# Design review: nanobody mutations against an ArsR family transcriptional regulator from Nitrososphaerota

Target, ArsR family transcriptional regulator (possibly one domain of it): MSANHGQLVFTRFNHTEIAILTLLVKKSLHVRALRRELADNGAVSKHLKHLEELDLIKREKIKGRIINILTPKGRQVAKTFKILVV

Starting nanobody, the first reference: QVQLVESGGGLAQAGGSLRLSCAASGRTDSIDVSAWFRQPPGKEREFVAAGFWRWGLIYYADSVKGRFTISRDNAKNTVYLQMNSLKPEDTAVYYCAAVELSDDPDGPPKLYWGQGTQVTVSS

Structure prediction before any mutation:
Amino acid sequence: MSANHGQLVFTRFNHTEIAILTLLVKKSLHVRALRRELADNGAVSKHLKHLEELDLIKREKIKGRIINILTPKGRQVAKTFKILVV
Amino acid sequence: QVQLVESGGGLAQAGGSLRLSCAASGRTDSIDVSAWFRQPPGKEREFVAAGFWRWGLIYYADSVKGRFTISRDNAKNTVYLQMNSLKPEDTAVYYCAAVELSDDPDGPPKLYWGQGTQVTVSS
Repeated sequence: MSANHGQLVFTRFNHTEIAILTLLVKKSLHVRALRRELADNGAVSKHLKHLEELDLIKREKIKGRIINILTPKGRQVAKTFKILVV
Repeated sequence: QVQLVESGGGLAQAGGSLRLSCAASGRTDSIDVSAWFRQPPGKEREFVAAGFWRWGLIYYADSVKGRFTISRDNAKNTVYLQMNSLKPEDTAVYYCAAVELSDDPDGPPKLYWGQGTQVTVSS
């Protein structure tokens, strides 16, 4: 039991995933807008799925579009990273 | 309030290893996130690694991914950075940081810094 780590997740974040979270702090966005903003547009959907699995975003269908929205956890993570980078 | 003291820096050969420690004291139960930064000579401080302990998440800068590992020993209130496969470009002053998140989800995090420890990697 003494070897119980708080680290259950290996390196899951890359710069694209942090960039996604940072963009979503300003405004909830659909995947097309995220692809436009990011250089790594081939993997955006995979990153969004991963962020959703981590409960950092939720995806909601609004007027026929899937909108990516930060969860409270995701907002804290994104704001924390933004403070650490600056 | 939280105080952080880094140790374990020094000289290493390229390809070698070092283990940095960041001992925390004070209100250590308020630490939600730990991070390592580094400042190479003549350059801006840059992010290295973070542990979001509350949520079990770890993030690494691309430049250190697969070579560096962040971990924490809660019993000792100490965070580690295991640095393997060291390169001359890893030469920097390494800083530990601790983050206390606000109870208000929209409130700003509170950030604490250590004094830094020098790592020098020779060719």

All structures here are computed, and every verdict on binding is also a calculation, drawn from how a structure prediction model rated the interface; nothing was measured.

1. The first candidate carries the mutations R54Y, L57Y, I58V and P109H. It is predicted to bind more weakly than the reference, which stays unchanged. In the reference, binder L57 rests against target F13, L54 and L56. Y57 keeps those neighbors, adds target T11, K73 and V77, and forms a hydrogen bond to K73. V58 gains backbone-to-backbone hydrogen bonds with target T11 and F13, while H109 stays against target I83, as P109 did. Position 54 has no firm contact either way. The contacts therefore don't explain the loss.

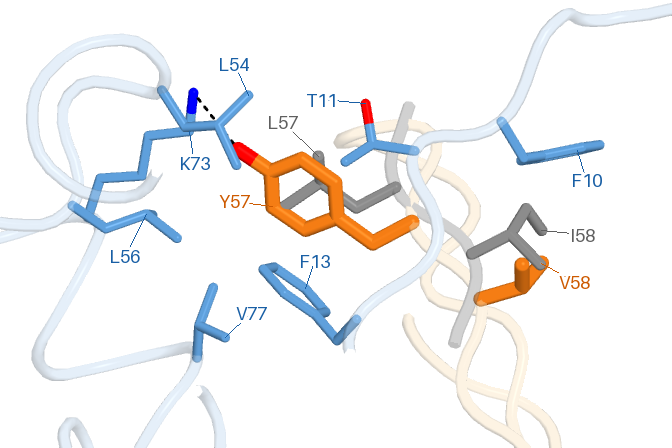
Binder mutations L57Y and I58V near target F13, L54, L56 and K73, with the old side chains gray, the new ones orange and the target's residues blue. Each close-up shows one of several predicted models, with close polar atoms joined by dashes; the discussion ignores those that don't recur across predictions.

2. The next candidate combines Y59W, V99I and P109L. It is predicted to bind about as tightly as the reference, so nothing is carried forward. Binder Y59 sits against target F13, N14, I18 and F81; W59 keeps I18 and F81 but trades the other two for L84 and V85. I99 holds on to target L84 and loses T80, and L109 still meets I83. A likely reading is that one large aromatic side chain stands in for another on a greasy surface, with gains and losses roughly balancing.

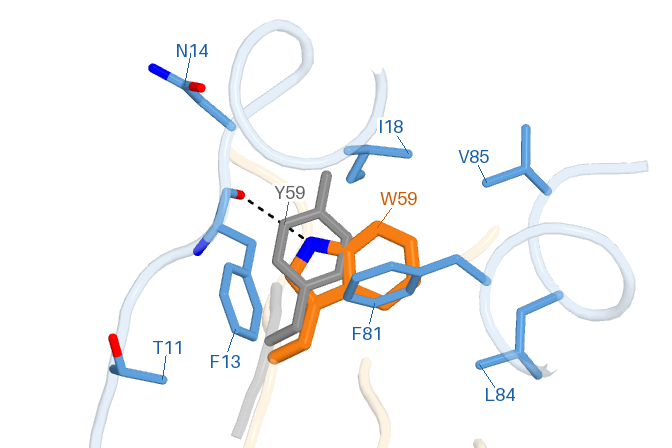
Binder mutation Y59W beside target F13, I18, F81, L84 and V85.

3. This candidate brings F52N, W55F, G56Y and Y59R together, and it is a poorer predicted binder; the reference stands. Binder F52 lies on target V77 and T80, where N52 makes only slight contact. R59 gives up target F13 and F81, keeping N14 and I18 and adding H15. F55 retains all three of W55's neighbors, K73, Q76 and V77, and Y56 gains target F10 plus a backbone-to-backbone hydrogen bond with T11. The probable cost lies in placing polar N52 and charged R59 where aromatic rings had met a mostly hydrophobic surface, though the four changes are not separated.

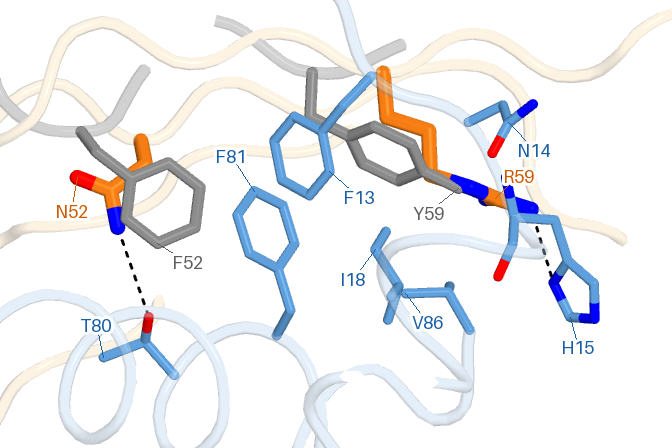
Binder mutations Y59R and F52N near target F13, H15, I18, T80 and F81.

4. Here F52S, W55R and I58D are made at once. The candidate is predicted to bind far more weakly and is set aside. In the reference, binder F52 meets target V77 and T80, W55 covers K73, Q76 and V77, and I58 lightly brushes the stretch F10 to F13. The model can't place the new complex reliably, so the replacement contacts are unknown. One plausible cause is the swap of three hydrophobic side chains for a small polar one and two charged ones.

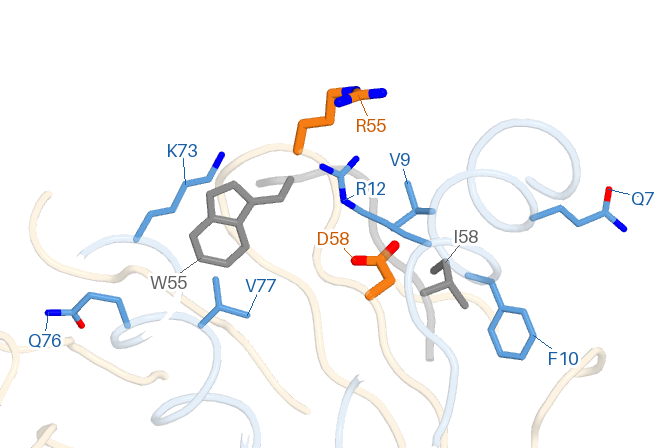
Binder mutations W55R and I58D near target F10, R12, K73, Q76 and V77.

5. W55L, I58L, L101F and L111I make up this candidate, a better predicted binder than the reference. All four are carried forward. L55 leaves target K73, Q76 and V77 and settles on L56. L58 now sits firmly on target F10, with backbone-to-backbone hydrogen bonds to T11 and F13. F101 rests against target Q76 and V77, which L101 met only weakly at Q76, while I111 adds nothing firm. Nearby, binder F47 and F52 both reach target L84. The larger aromatic surface of F101 may help, but no single mutation can claim the gain.

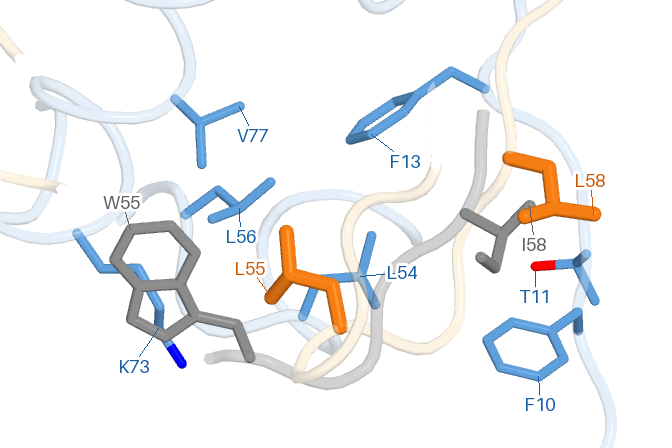
Binder mutations W55L and I58L around target F10, T11, F13, L56 and K73.

6. The mutations F52M, L58M and S102D are tested on the new reference. This candidate is predicted to be a much weaker binder, and none is kept. Binder F52 touches target F13, V77, T80, F81 and L84; M52 holds only V77 and F81. M58 keeps target F10 and the backbone hydrogen bond with T11 but loses the one with F13. D102 lacks the backbone hydrogen bond that S102 makes to target Q76. The whole pose also shifts, so the effects are hard to separate; losing the aromatic ring at 52 is one likely contributor.

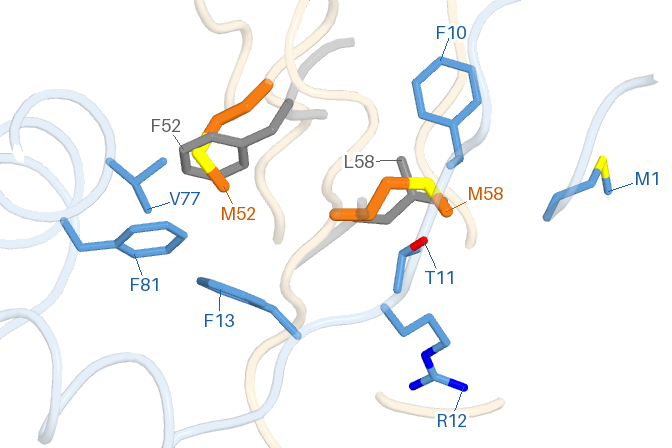
Binder mutations F52M and L58M near target F10, T11, F13, V77 and F81.

7. With V33T, L57I and F101S in place, the candidate is predicted to bind more weakly, and the reference is retained. T33 has only a light hold on target T80, which V33 meets firmly. I57 stays on target F13, exchanging T11 and R12 for L54. S101 makes no steady contact, whereas F101 lies against target Q76 and V77. Serine is probably too small and polar to fill the place of phenylalanine, although the other two mutations may share the cost.

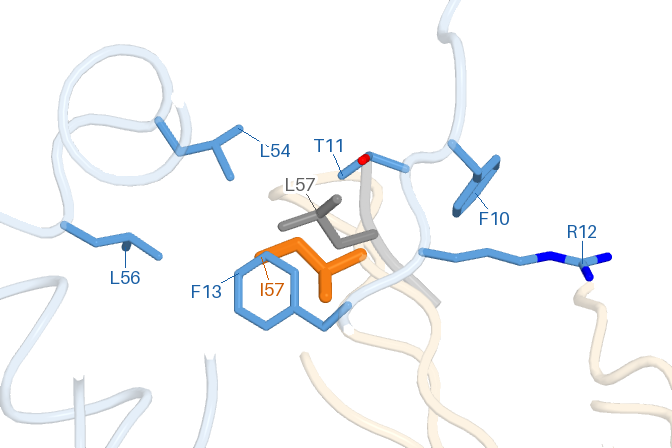
Binder mutation L57I near target T11, R12, F13 and L54.

8. L55V, Y59L and P105H form the next candidate. Its predicted binding is weaker than the reference's, which remains in place. V55 moves from target L56 to K73. L59 keeps target F81, picks up F13 and loses I18. H105 loses P105's contacts with target P72 and R75, and its backbone hydrogen bond goes to K79 instead of Q76. Because the binder adopts a different pose, these changes can't be assigned to individual side chains.

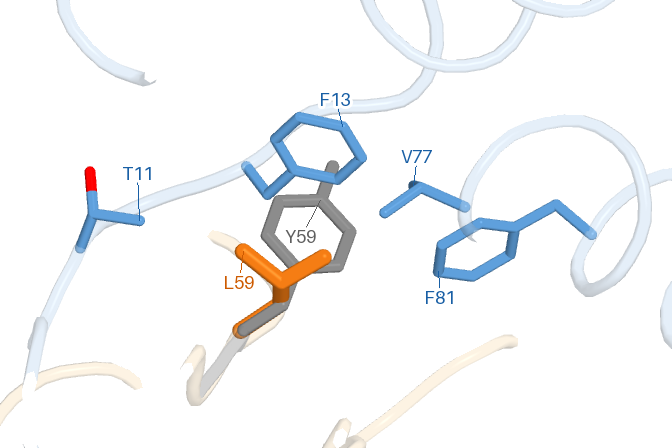
Binder mutation Y59L near target T11, F13, V77 and F81, with the old binder laid onto the new pose.

9. This candidate joins L57A, S102R and D103P, and is predicted to bind more tightly. All three mutations enter the reference. A57 keeps target F13 but drops T11 and R12. R102 has only a light touch on target Q76, without the steady backbone hydrogen bond of S102, and position 103 meets nothing before or after. Binder Y59 regains target F13, while F101 loses V77 and P105 loses R75. On balance the list of contacts shrinks, so it doesn't account for the improvement.

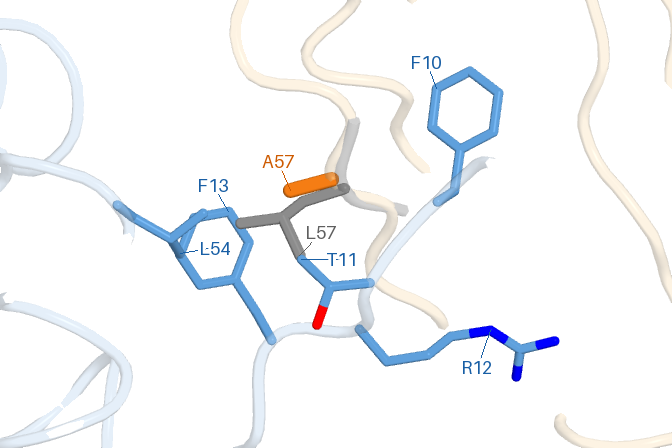
Binder mutation L57A near target T11, R12, F13 and L54.

10. F52P, L55F, L58F and F101Y are introduced together. The candidate is a far poorer predicted binder, and the reference is kept. Before the change, binder F52 spans target F13, V77, T80 and F81; L55 meets F13, L56 and K73; L58 holds F10 and the backbone of T11 and F13; F101 rests on Q76. No trustworthy arrangement emerges for the new side chains. P52 lacks the aromatic ring and is conformationally restricted, which may contribute, but four changes at once leave the cause open.

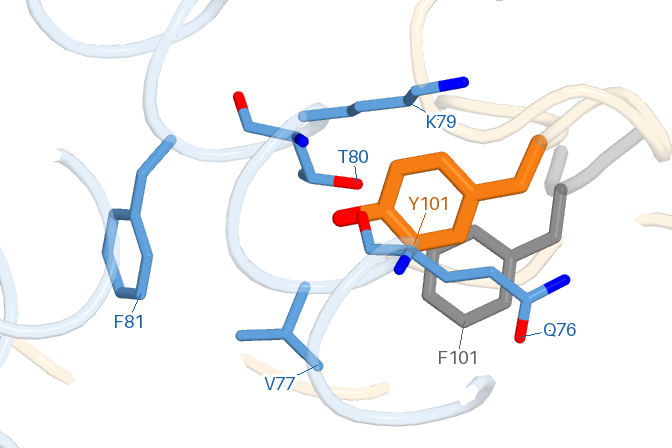
Binder mutation F101Y near target Q76, V77, K79 and T80, with the variant laid onto the earlier design's pose.

11. In this candidate the mutations are R54G, D104N and G107L. It improves on the reference in predicted binding, and all three are adopted. Position 54 touches nothing steadily with either residue, and N104 only grazes target Q76. L107 makes a backbone hydrogen bond to Q76, where G107 had a faint contact with K79. Around them, binder F101 regains target V77, R102 settles on Q76 and P105 returns to R75. The firmer third loop fits the better prediction, though which mutation brings it about is unresolved.

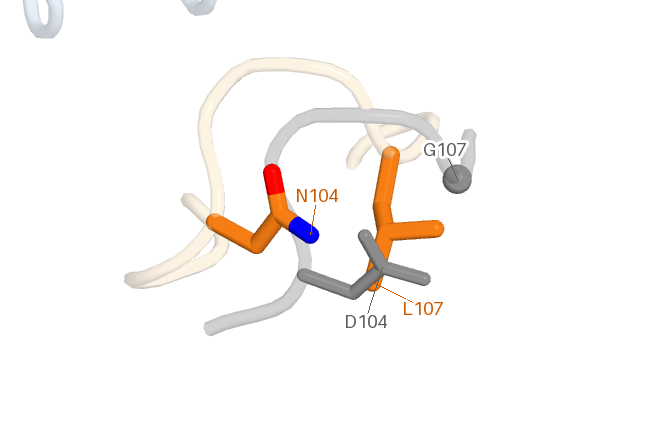
Binder mutations G107L and D104N, with no target residue close enough to be drawn.

12. A35L, F52I, E100D and D106S are combined next, and the candidate is predicted to bind far more weakly. The reference is unchanged. Binder F52 covers target F13, V77, T80 and F81, and D106 forms a salt bridge with target R75; A35 and E100 make only slight contacts, with L84 and Q76. The complex can't be modelled with confidence. Still, uncharged S106 cannot form a salt bridge with R75, a likely part of the cost.

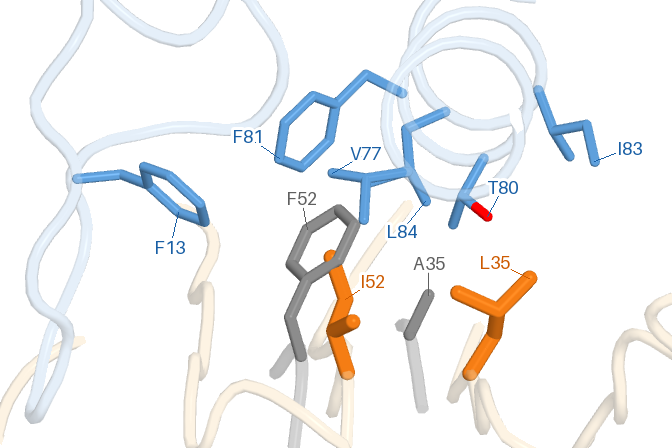
Binder mutations F52I and A35L near target F13, V77, T80, F81 and L84.

13. The trio F52Y, G56N and P105L yields a poorer predicted binder, and none of it is carried forward. Y52 keeps target F13, V77 and T80, exchanges F81 for L84 and adds a hydrogen bond to T80. N56 gains target L8 and F10 while keeping the backbone-to-backbone hydrogen bond with T11. L105 adds contact with target Q76, but its backbone hydrogen bond moves to K79. Elsewhere, binder V33 and V99 lose T80 and Y59 loses F81. With gains and losses this mixed, the contacts give no clear reason.

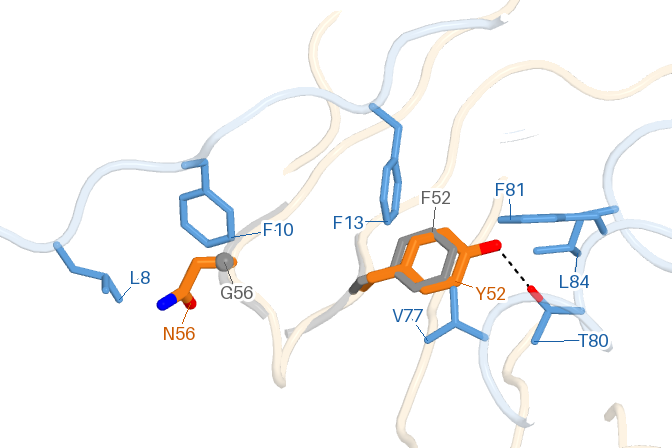
Binder mutations F52Y and G56N near target L8, F10, F13, T80 and F81.

14. This candidate holds A50P, P105L and D106Y. It is predicted to be a far weaker binder, so the reference stays. Binder A50 only lightly meets target L84. P105 touches target P72 and R75 and has a backbone hydrogen bond to Q76, while D106 pairs with R75 in a salt bridge. The new placement is too uncertain to read, but Y106 has no negative charge to offer R75, which may explain part of the drop.

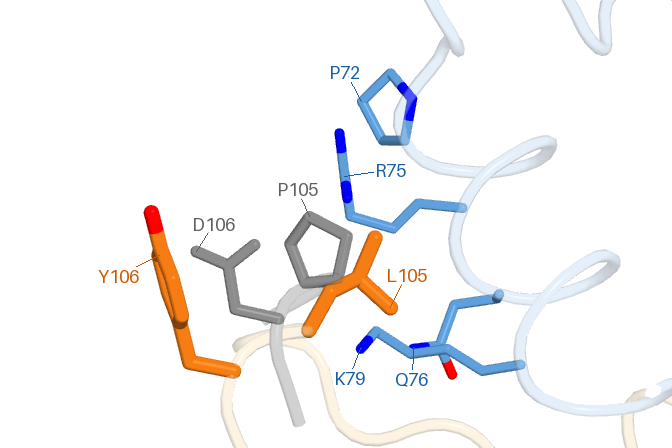
Binder mutations P105L and D106Y near target P72, R75, Q76 and K79, with the variant laid onto the earlier design's pose.

15. V33H, V99T and R102I are tried together. Predicted binding falls far below the reference, which is retained. H33 keeps target T80, adds V77 and gains a hydrogen bond to T80. T99 moves from target T80 to L84. I102 preserves the backbone hydrogen bond to Q76 but loses the side-chain contact. Binder F101 also loses V77, and P105 loses P72. The new hydrogen bond evidently doesn't offset the other changes; more polar side chains at 33 and 99 may suit this surface less well.

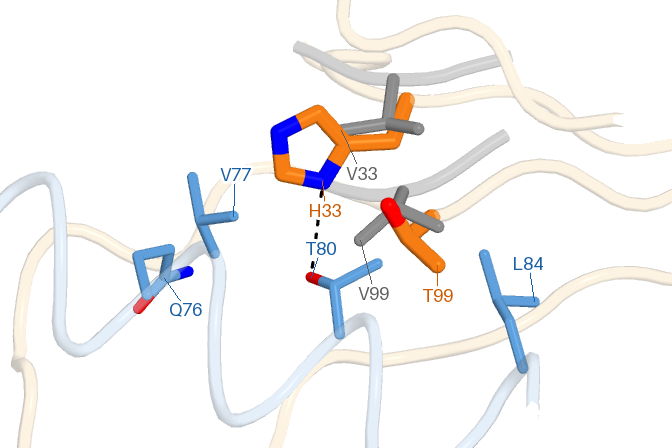
Binder mutations V33H and V99T near target Q76, V77, T80 and L84.

16. The candidate with W53L, Y59R, F101Y and L107V is predicted to bind far more weakly and is not adopted. In the reference, binder W53 lies on target F10, Y59 on F13, I18 and F81, and F101 on Q76 and V77, while L107 has its backbone hydrogen bond to Q76. The model offers no dependable view of what replaces them. Charged R59 facing hydrophobic F13, I18 and F81 is a likely problem, but not an isolated one.

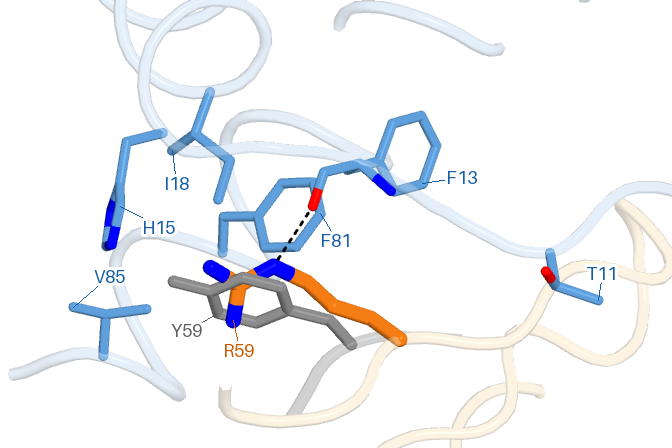
Binder mutation Y59R near target F13, H15, I18, F81 and V85.

17. F52K, Y59H, R102K and P105Y come as a set. This is a much poorer predicted binder, and the reference holds. Binder F52 and Y59 share target F13 and F81, with F52 also on V77 and T80 and Y59 on I18. R102 contacts Q76, and P105 meets P72 and R75. The modelled pose is again unreliable. Putting charged K52 among mainly hydrophobic residues is one plausible cause.

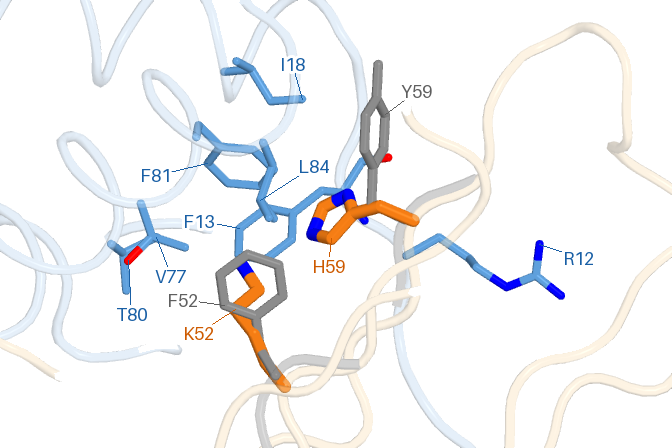
Binder mutations F52K and Y59H near target F13, I18, V77, T80 and F81, with the variant laid onto the earlier design's pose.

18. L55F, A57L, V99L and L107E are made together, and the candidate is predicted to bind far more weakly; the reference is unchanged. F55 leaves target F13 and L56 for K73 and V77. L57 keeps F13 and adds L54, while L99 trades T80 for L84. E107 has no steady contact, so L107's backbone hydrogen bond to Q76 is gone. Binder F52 also loses F13, and F101 loses V77. This broad rearrangement fits the poorer result without singling out a mutation.

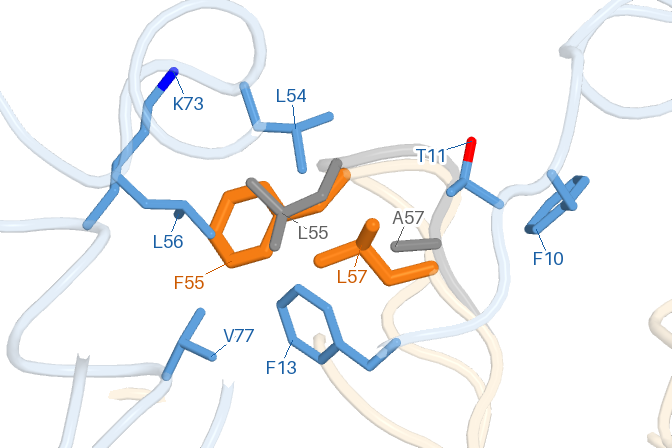
Binder mutations L55F and A57L near target F13, L54, L56, K73 and V77.

The best design overall is the reference set by candidate 11, predicted to bind far more tightly than the starting nanobody: QVQLVESGGGLAQAGGSLRLSCAASGRTDSIDVSAWFRQPPGKEREFVAAGFWGLGALYYADSVKGRFTISRDNAKNTVYLQMNSLKPEDTAVYYCAAVEFRPNPDLPPKIYWGQGTQVTVSS

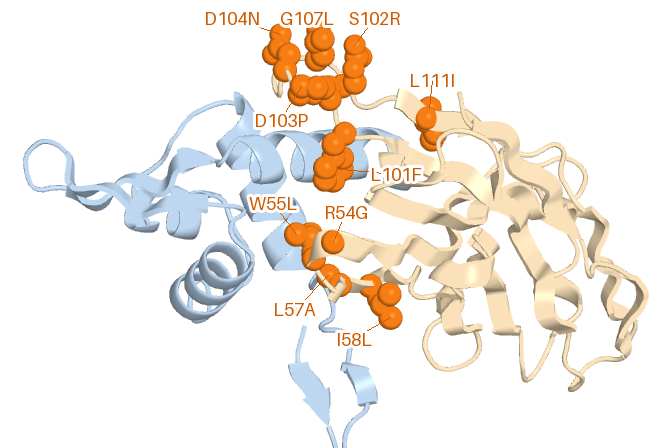
The whole final complex, with the target pale blue, the binder pale orange and the side chains that differ from the start as orange spheres.

**What this target wants from a binder**

The predictions favor a hydrophobic second loop over target F10, F13, I18, V77, T80 and F81. Binder F52 is central: every candidate that replaces it fares worse, though always alongside other mutations. Position 59 favors a large aromatic; tryptophan roughly matches tyrosine, while candidates with arginine, leucine or histidine do worse. L55 and L58 both arrive in an improved candidate, and later replacements accompany losses. Position 57 favors small alanine in the current setting, despite its fewer contacts.

In the third loop, F101 suits target Q76 and V77, and candidates with serine or tyrosine there decline. P105 and D106 are worth keeping, the latter for its salt bridge with target R75. R102 and L107 support contact with Q76. V33 and V99 favor modest hydrophobic side chains, though isoleucine at 99 appears in the candidate that breaks even.

Avoid charge at binder positions 52 and 59, and don't count on an extra hydrogen bond or contact to improve the prediction. Since mutations were always combined, these remain leanings, best tested one position at a time.